Stepwise mutation of a minibinder against a pseudouridine synthase

The target is tRNA pseudouridine32 synthase / 23S rRNA pseudouridine746 synthase from Gammaproteobacteria.

Target sequence: MPLDPDFIYDPPQSDLEILYEDTDLIAINKPAGLLSVMGRLPEHQDSAYWRILQKIPQAKVLHRLDMATSGILIFAKHREAEVAMSR

Starting binder: PLDKKLFVKVVKRVNKIAARVIRRRRGRGLLTEEEIEEVLEEIRKLFEENFGEDGEEFFQIFKRIFLSAL

Structure prediction before any mutation:
């Protein structure tokens, strides 16, 4: 469903809480109001994945949560981990 | 060593259960303590069945963030 054209994206600015991390995975507590991945518009760049990429440039998306949903969001830390986990 | 593919699968299921419950609360106003404990026990068992003793540690992390989101 497309967003309301008058919608203003204003995600929480606090640092992402890391819940679990090892050599292959990082799991974070995604707050409500933050996109899982970057949107098409420049104002939708700030997302959990974008923030993770600033620290882990090789990170890959494994799954998504809706913007309004909070929960545990997991990224692979490199391509080999992504391939192993995407089956 | 952690089965990471299973971890992702279990977390995805846990997120769906939690989101459904939180959405229900917003629509109805309140969950009873009994309803909250039933959900937490369901999710505790899911972590325990899949990860044994490590599942309890994961459950406690989930419990904290779930309760803060209610």
């Amino acid at each position: 469903m497309p967003l309301d054209p008058d919608f203003i994206y204003d995600p929480p600015q606090s640092d992402l809480e890391i819940l679990y991390e090892d050599t292959d995975l990082i799991a974070i507590n995604k707050p409500a109001g933050l996109l899982s991945v970057m949107g098409r518009l420049p104002e939708h760049q700030d997302s959990a994945y974008w923030r993770i990429l600033q620290k882990i440039p090789q990170a890959k998306v494994l799954h998504r949560l809706d913007m309004a949903t909070s929960g545990i969001l997991i990224f692979a830390k490199h391509r080999e981990a992504e391939v192993a986990m995407s089956r | 060593p952690l089965d990471k593919k299973l971890f992702v699968k279990v977390v995805k299921r846990v997120n769906k259960i939690a989101a459904r419950v939180i959405r229900r609360r917003r629509g109805r106003g309140l969950l009873t303590e009994e309803e909250i404990e039933e959900v937490l026990e369901e999710i505790r068992k899911l972590f325990e069945e899949n990860f044994g003793e490590d599942g309890e540690e994961f459950f406690q992390i989930f419990k904290r963030i779930f309760l803060s989101a209610l």

Nothing is measured in the lab: both the structures and the effects of the mutations are computed predictions.

1. When V8M+K12R is applied, predicted binding stays about the same. In the binder's first helix, V8 rests on target I74, and the longer methionine also reaches L62, H63 and M85. Arginine at binder position 12, however, loses the lysine's contact with target H63. Gains and losses may cancel, and the starting sequence remains the working design.

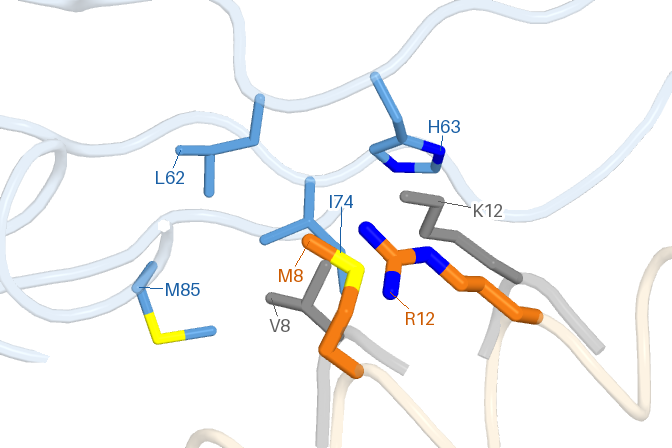
V8M+K12R beside target L62, H63, I74 and M85, with old side chains gray, new ones orange and target residues blue. In every panel, a dashed line is a polar contact in that particular model; a bond that most other predictions lack is treated as absent in the text.

2. Once N15S+I65E is introduced, the design is predicted to bind far more weakly. Binder N15, in the first helix, lies against target L65 and hydrogen-bonds to the backbone of I72; the shorter serine hardly reaches either. In the binder's third helix, I65 covers target L19, N29 and I72. Glutamate forms hydrogen bonds with N29 and S70 but leaves both nonpolar residues, apparently a poor exchange. The pair is dropped.

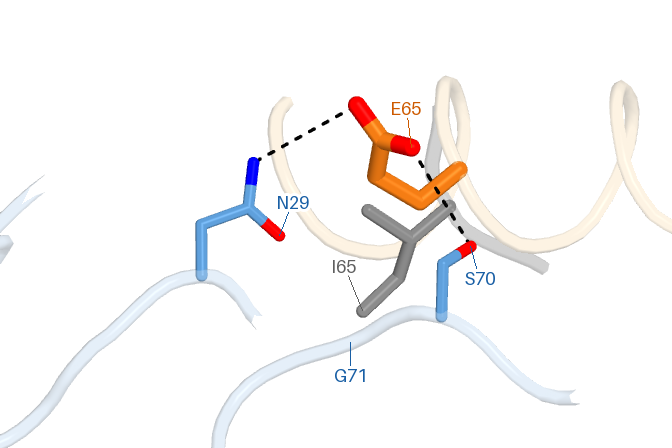
I65E near target N29, S70 and G71, with the old binder laid onto the new pose.

3. V8S+N15L probably leaves the binder far less tightly bound, and the prediction finds no reliable placement for it. There are thus no new contacts to interpret. Serine offers less nonpolar surface to target I74, and leucine's side chain cannot hydrogen-bond to the I72 backbone, so either could be responsible. Neither is kept.

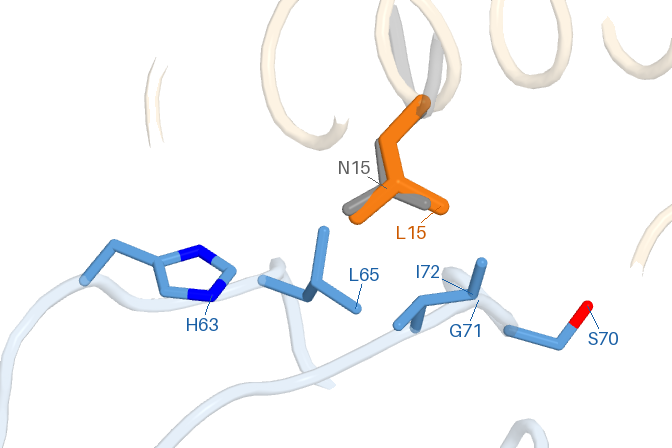
N15L laid onto the earlier pose, near target H63, L65, S70, G71 and I72.

4. Judged against the working design, the F7T+I65L variant has a much looser predicted hold. The binder's F7 ring, in the first helix, sits on target I74, which threonine only grazes. Leucine at binder position 65 keeps target L19 and N29 but misses I72. The binder also shifts, losing its contacts from L2 to target Y20 and from K4 to target D22. Reduced coverage of the two target isoleucines may explain the result, and the working design stands.

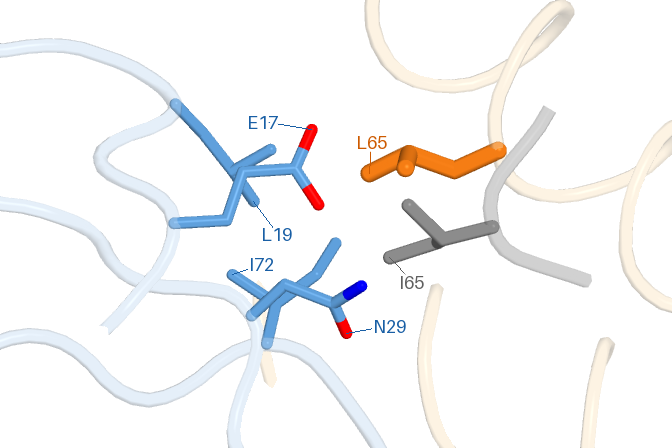
I65L with target E17, L19, N29 and I72.

5. According to the prediction, K4M+I65Q makes the binder worse at holding the target. Binder K4, at the start of the first helix, forms salt bridges with target D22 and D24 and touches L25 and M85. Methionine gives up the salt bridges and adds A81. Glutamine at binder position 65 hydrogen-bonds to the target's K30 backbone but, like glutamate, leaves L19 and I72. That lost packing is a plausible cost, though the two effects cannot be separated. The variant is discarded.

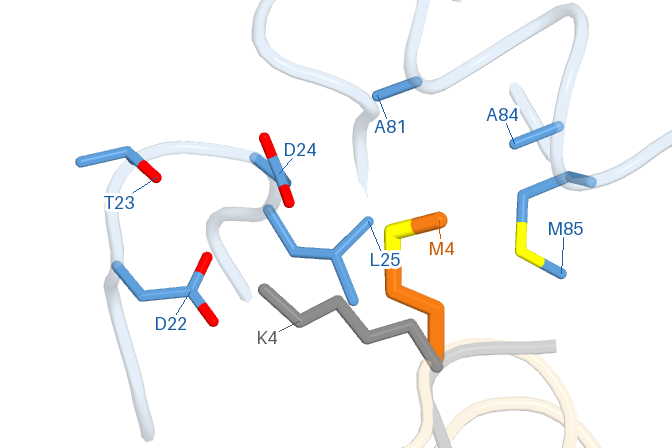
K4M with target D22, T23, D24, L25, A81, A84 and M85.

6. For K5F+R64E, the predicted effect is a large impairment. Phenylalanine touches the same target residues as binder K5, M85 and R87, and removes a positive charge close to R87. In the third helix, binder R64 loses its salt bridge to target E17 on becoming glutamate, which could repel that residue. The charge reversal seems the likelier cause, and the pair is not retained.

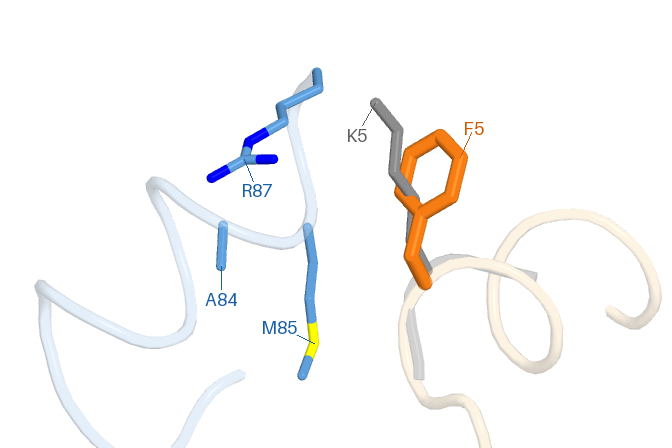
K5F with target A84, M85 and R87.

7. When N15D+A69K is applied, binding is expected to weaken sharply. Aspartate is about the size of binder N15 but lacks its amide hydrogen-bond donor; the bond to the target's I72 backbone disappears, and contact with L65 fades. Near the binder's C terminus, A69 only brushes target S70, whereas lysine hydrogen-bonds to its backbone. This new bond apparently cannot compensate, and the working design is unchanged.

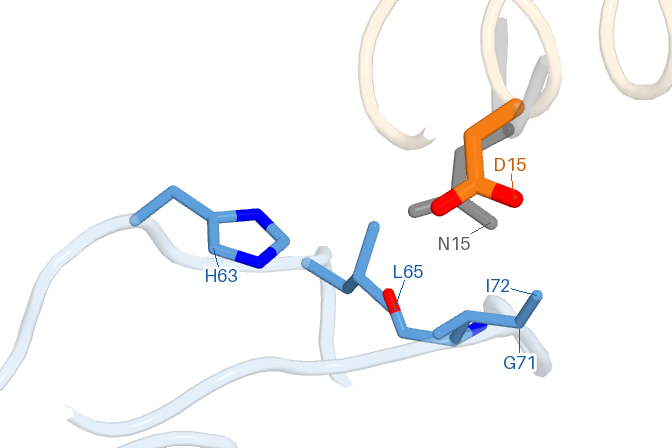
N15D with target H63, L65, G71 and I72.

8. Once K12H+R64H is introduced, the design becomes a much weaker binder in the prediction. Histidine at binder position 12 keeps the contact with target H63 and adds a hydrogen bond. At binder position 64, histidine is shorter than arginine and mostly uncharged, and it scarcely reaches target E17. The missing salt bridge is again a likely cost. Both mutations are set aside.

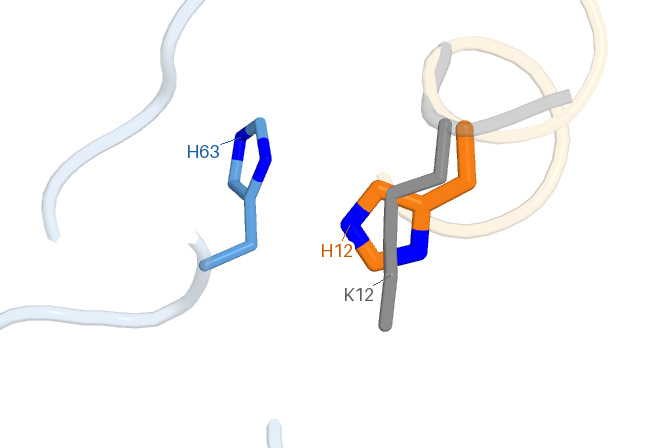
K12H with target H63.

9. K12E+F58Q is predicted to leave the binder far less tightly bound. Glutamate at binder position 12 still lies against target H63. Binder F58, in the third helix, has only marginal contact with target Y20, and glutamine has no lasting contact. Other contacts of that helix also go: binder I61, R64 and I65 lose target L19, E17 and N29, respectively. F58 may help position the helix, although the charge reversal at position 12 could also matter. The pair is dropped.

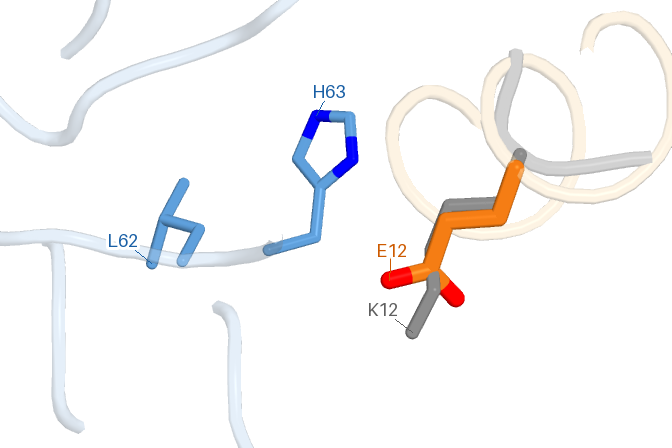
K12E with target L62 and H63.

10. Compared with the working design, the V8T+R64V variant's modelled hold is far looser. Threonine resembles binder V8 in shape and still meets target I74, but brings a hydroxyl to a nonpolar surface. Valine at binder position 64 cannot pair with target E17, and binder I65 comes off target I72. The result fits the other R64 replacements, without clearing the threonine. Neither mutation is carried forward.

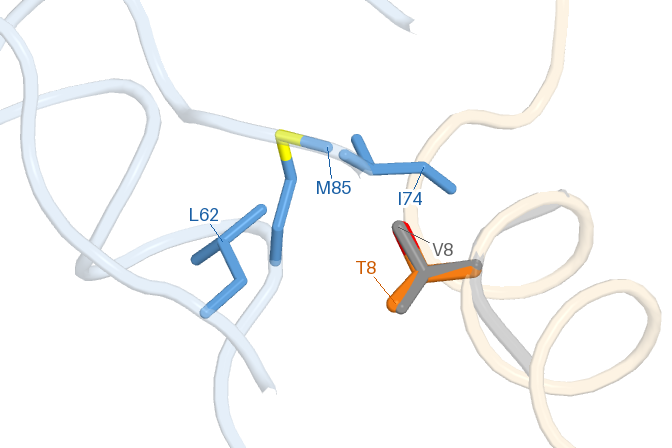
V8T with target L62, I74 and M85.

11. According to the prediction, K4F+K12L makes the binder much worse at holding the target. Phenylalanine at binder position 4 trades the salt bridges to target D22 and D24 for packing across L25, A81, A84 and M85. Leucine at binder position 12 still touches target H63. The ring may be too bulky, or either lysine's charge may be missed; the contacts do not settle this. The working design stays.

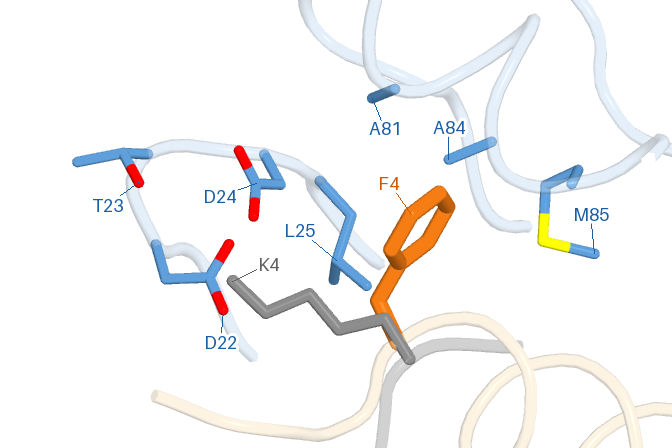
K4F with target D22, T23, D24, L25, A81, A84 and M85.

12. For K4I+F51L, the predicted effect is an improvement. Isoleucine at binder position 4 also gives up the salt bridges and settles on target L25, A81 and M85, while binder V8 gains contact with M85. Position 51, in the binder's second helix, has no lasting target contact before or after. A compact, branched side chain may suit this nonpolar patch, but an indirect effect of F51L cannot be excluded. This variant becomes the working design.

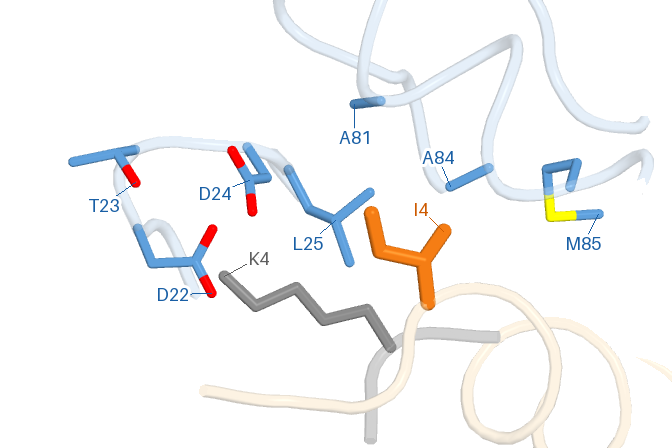
K4I with target D22, T23, D24, L25, A81, A84 and M85.

13. When K5P+S68K is applied, predicted binding strengthens. In the working design, binder K5 touches target M85 and hydrogen-bonds to the R87 backbone. Proline loses that bond but lies against A84 and M85. Binder I4 also gains target A84, while binder V8 leaves target I74. Neither serine nor lysine at binder position 68 keeps contact with the target. Proline is well tolerated in a helix's first turn and removes a positive charge near R87, either of which might help, though its effect is not isolated. Both mutations join the working design.

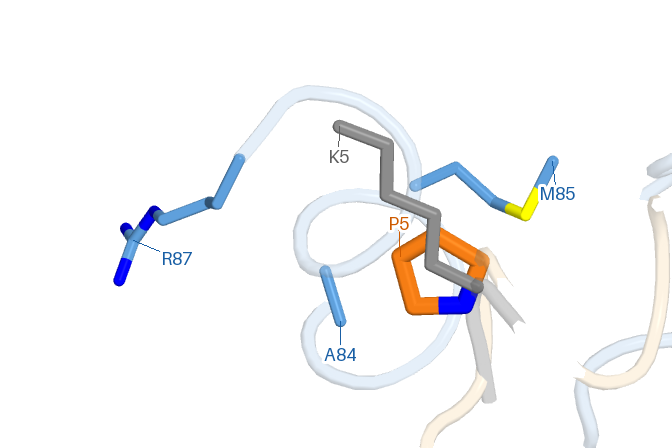
K5P with target A84, M85 and R87.

14. Once V11A+I61V is introduced, the design is expected to bind far more weakly. Both smaller side chains keep their partners: binder position 11, in the first helix, still meets target I72 and I74, and position 61 still meets target L19. Elsewhere, binder N15 loses target L65 and binder R64 loses its salt bridge to target E17. Trimming these side chains probably leaves the interface less well filled. The pair is not kept.

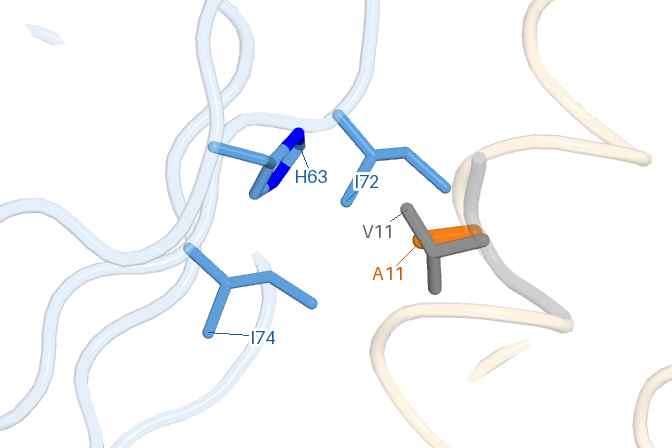
V11A with target H63, I72 and I74.

15. I4P+V8K probably leaves the binder far less tightly bound, with no dependable position on the target in the prediction. In the working design, binder I4 spans target D24, L25, A81, A84 and M85, and binder V8 touches target H63 and M85. Proline may cover less of this patch, and lysine would bring a charge into a largely nonpolar site. The working design is retained.

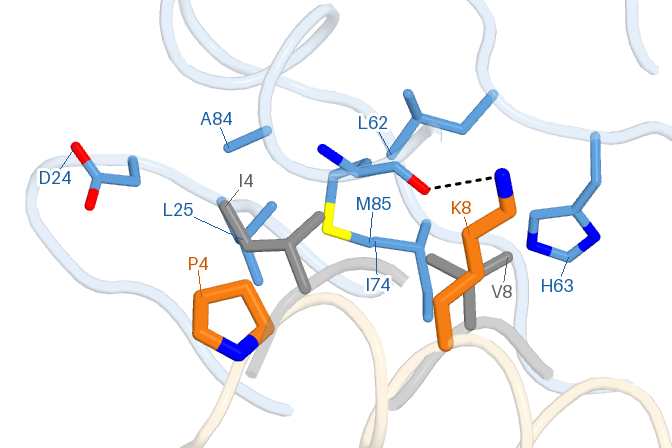
I4P+V8K with target D24, L25, L62, H63, I74, A84 and M85.

16. Set against the working design, the V11P+A19H variant has a far looser predicted hold and cannot be placed reliably. Proline replaces the binder valine that covers target I72 and I74, and in mid-helix it would be expected to break backbone hydrogen bonding. Binder A19, further along that helix, just skims target T69, where histidine might be crowded. The variant is discarded.

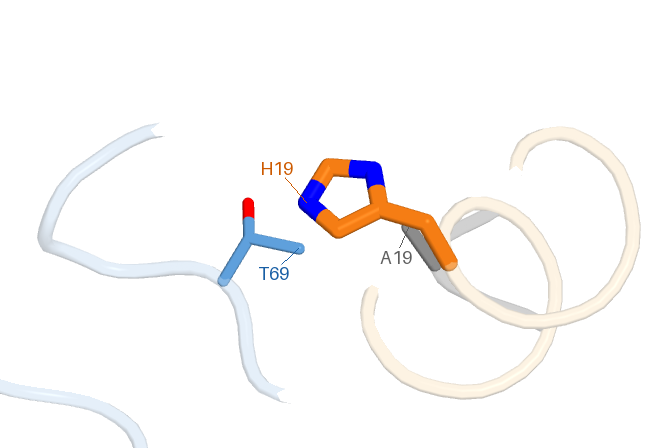
A19H laid onto the earlier pose, near target T69.

The best design comes from step 13 and carries K4I+K5P+F51L+S68K. Its modelled interface is confident, and it is predicted to bind far better than the starting sequence.

Final binder: PLDIPLFVKVVKRVNKIAARVIRRRRGRGLLTEEEIEEVLEEIRKLFEENLGEDGEEFFQIFKRIFLKAL

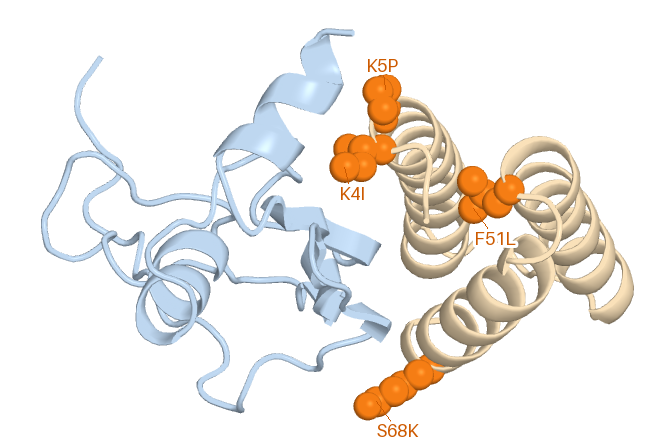
The final complex, with the target pale blue, the binder pale orange and side chains that differ from the start as orange spheres.

The predictions favor a binder that covers the target's nonpolar surface with its first and third helices, although paired mutations make each preference an inference. Compact nonpolar residues, I4 and P5, suit the target patch formed by L25, A81, A84 and M85, and the salt bridges to D22 and D24 appear dispensable. Binder F7 and V11 cover target I74, while V11, F62 and I65 cover target I72. Binder I61 and I65 rest on target L19, and binder L2 and F58 on target Y20. Position 8 appears to need a nonpolar side chain, and lysine at position 12 serves beside target H63.

Two polar contacts are worth preserving: binder N15 to the target's I72 backbone, and binder R64 to target E17. Every variant that replaces either residue is predicted to bind far worse. The predictions also argue against shrinking positions 7, 11 and 61, putting polar residues at 8, 58 or 65, placing proline in mid-helix, and trading nonpolar packing for peripheral hydrogen bonds.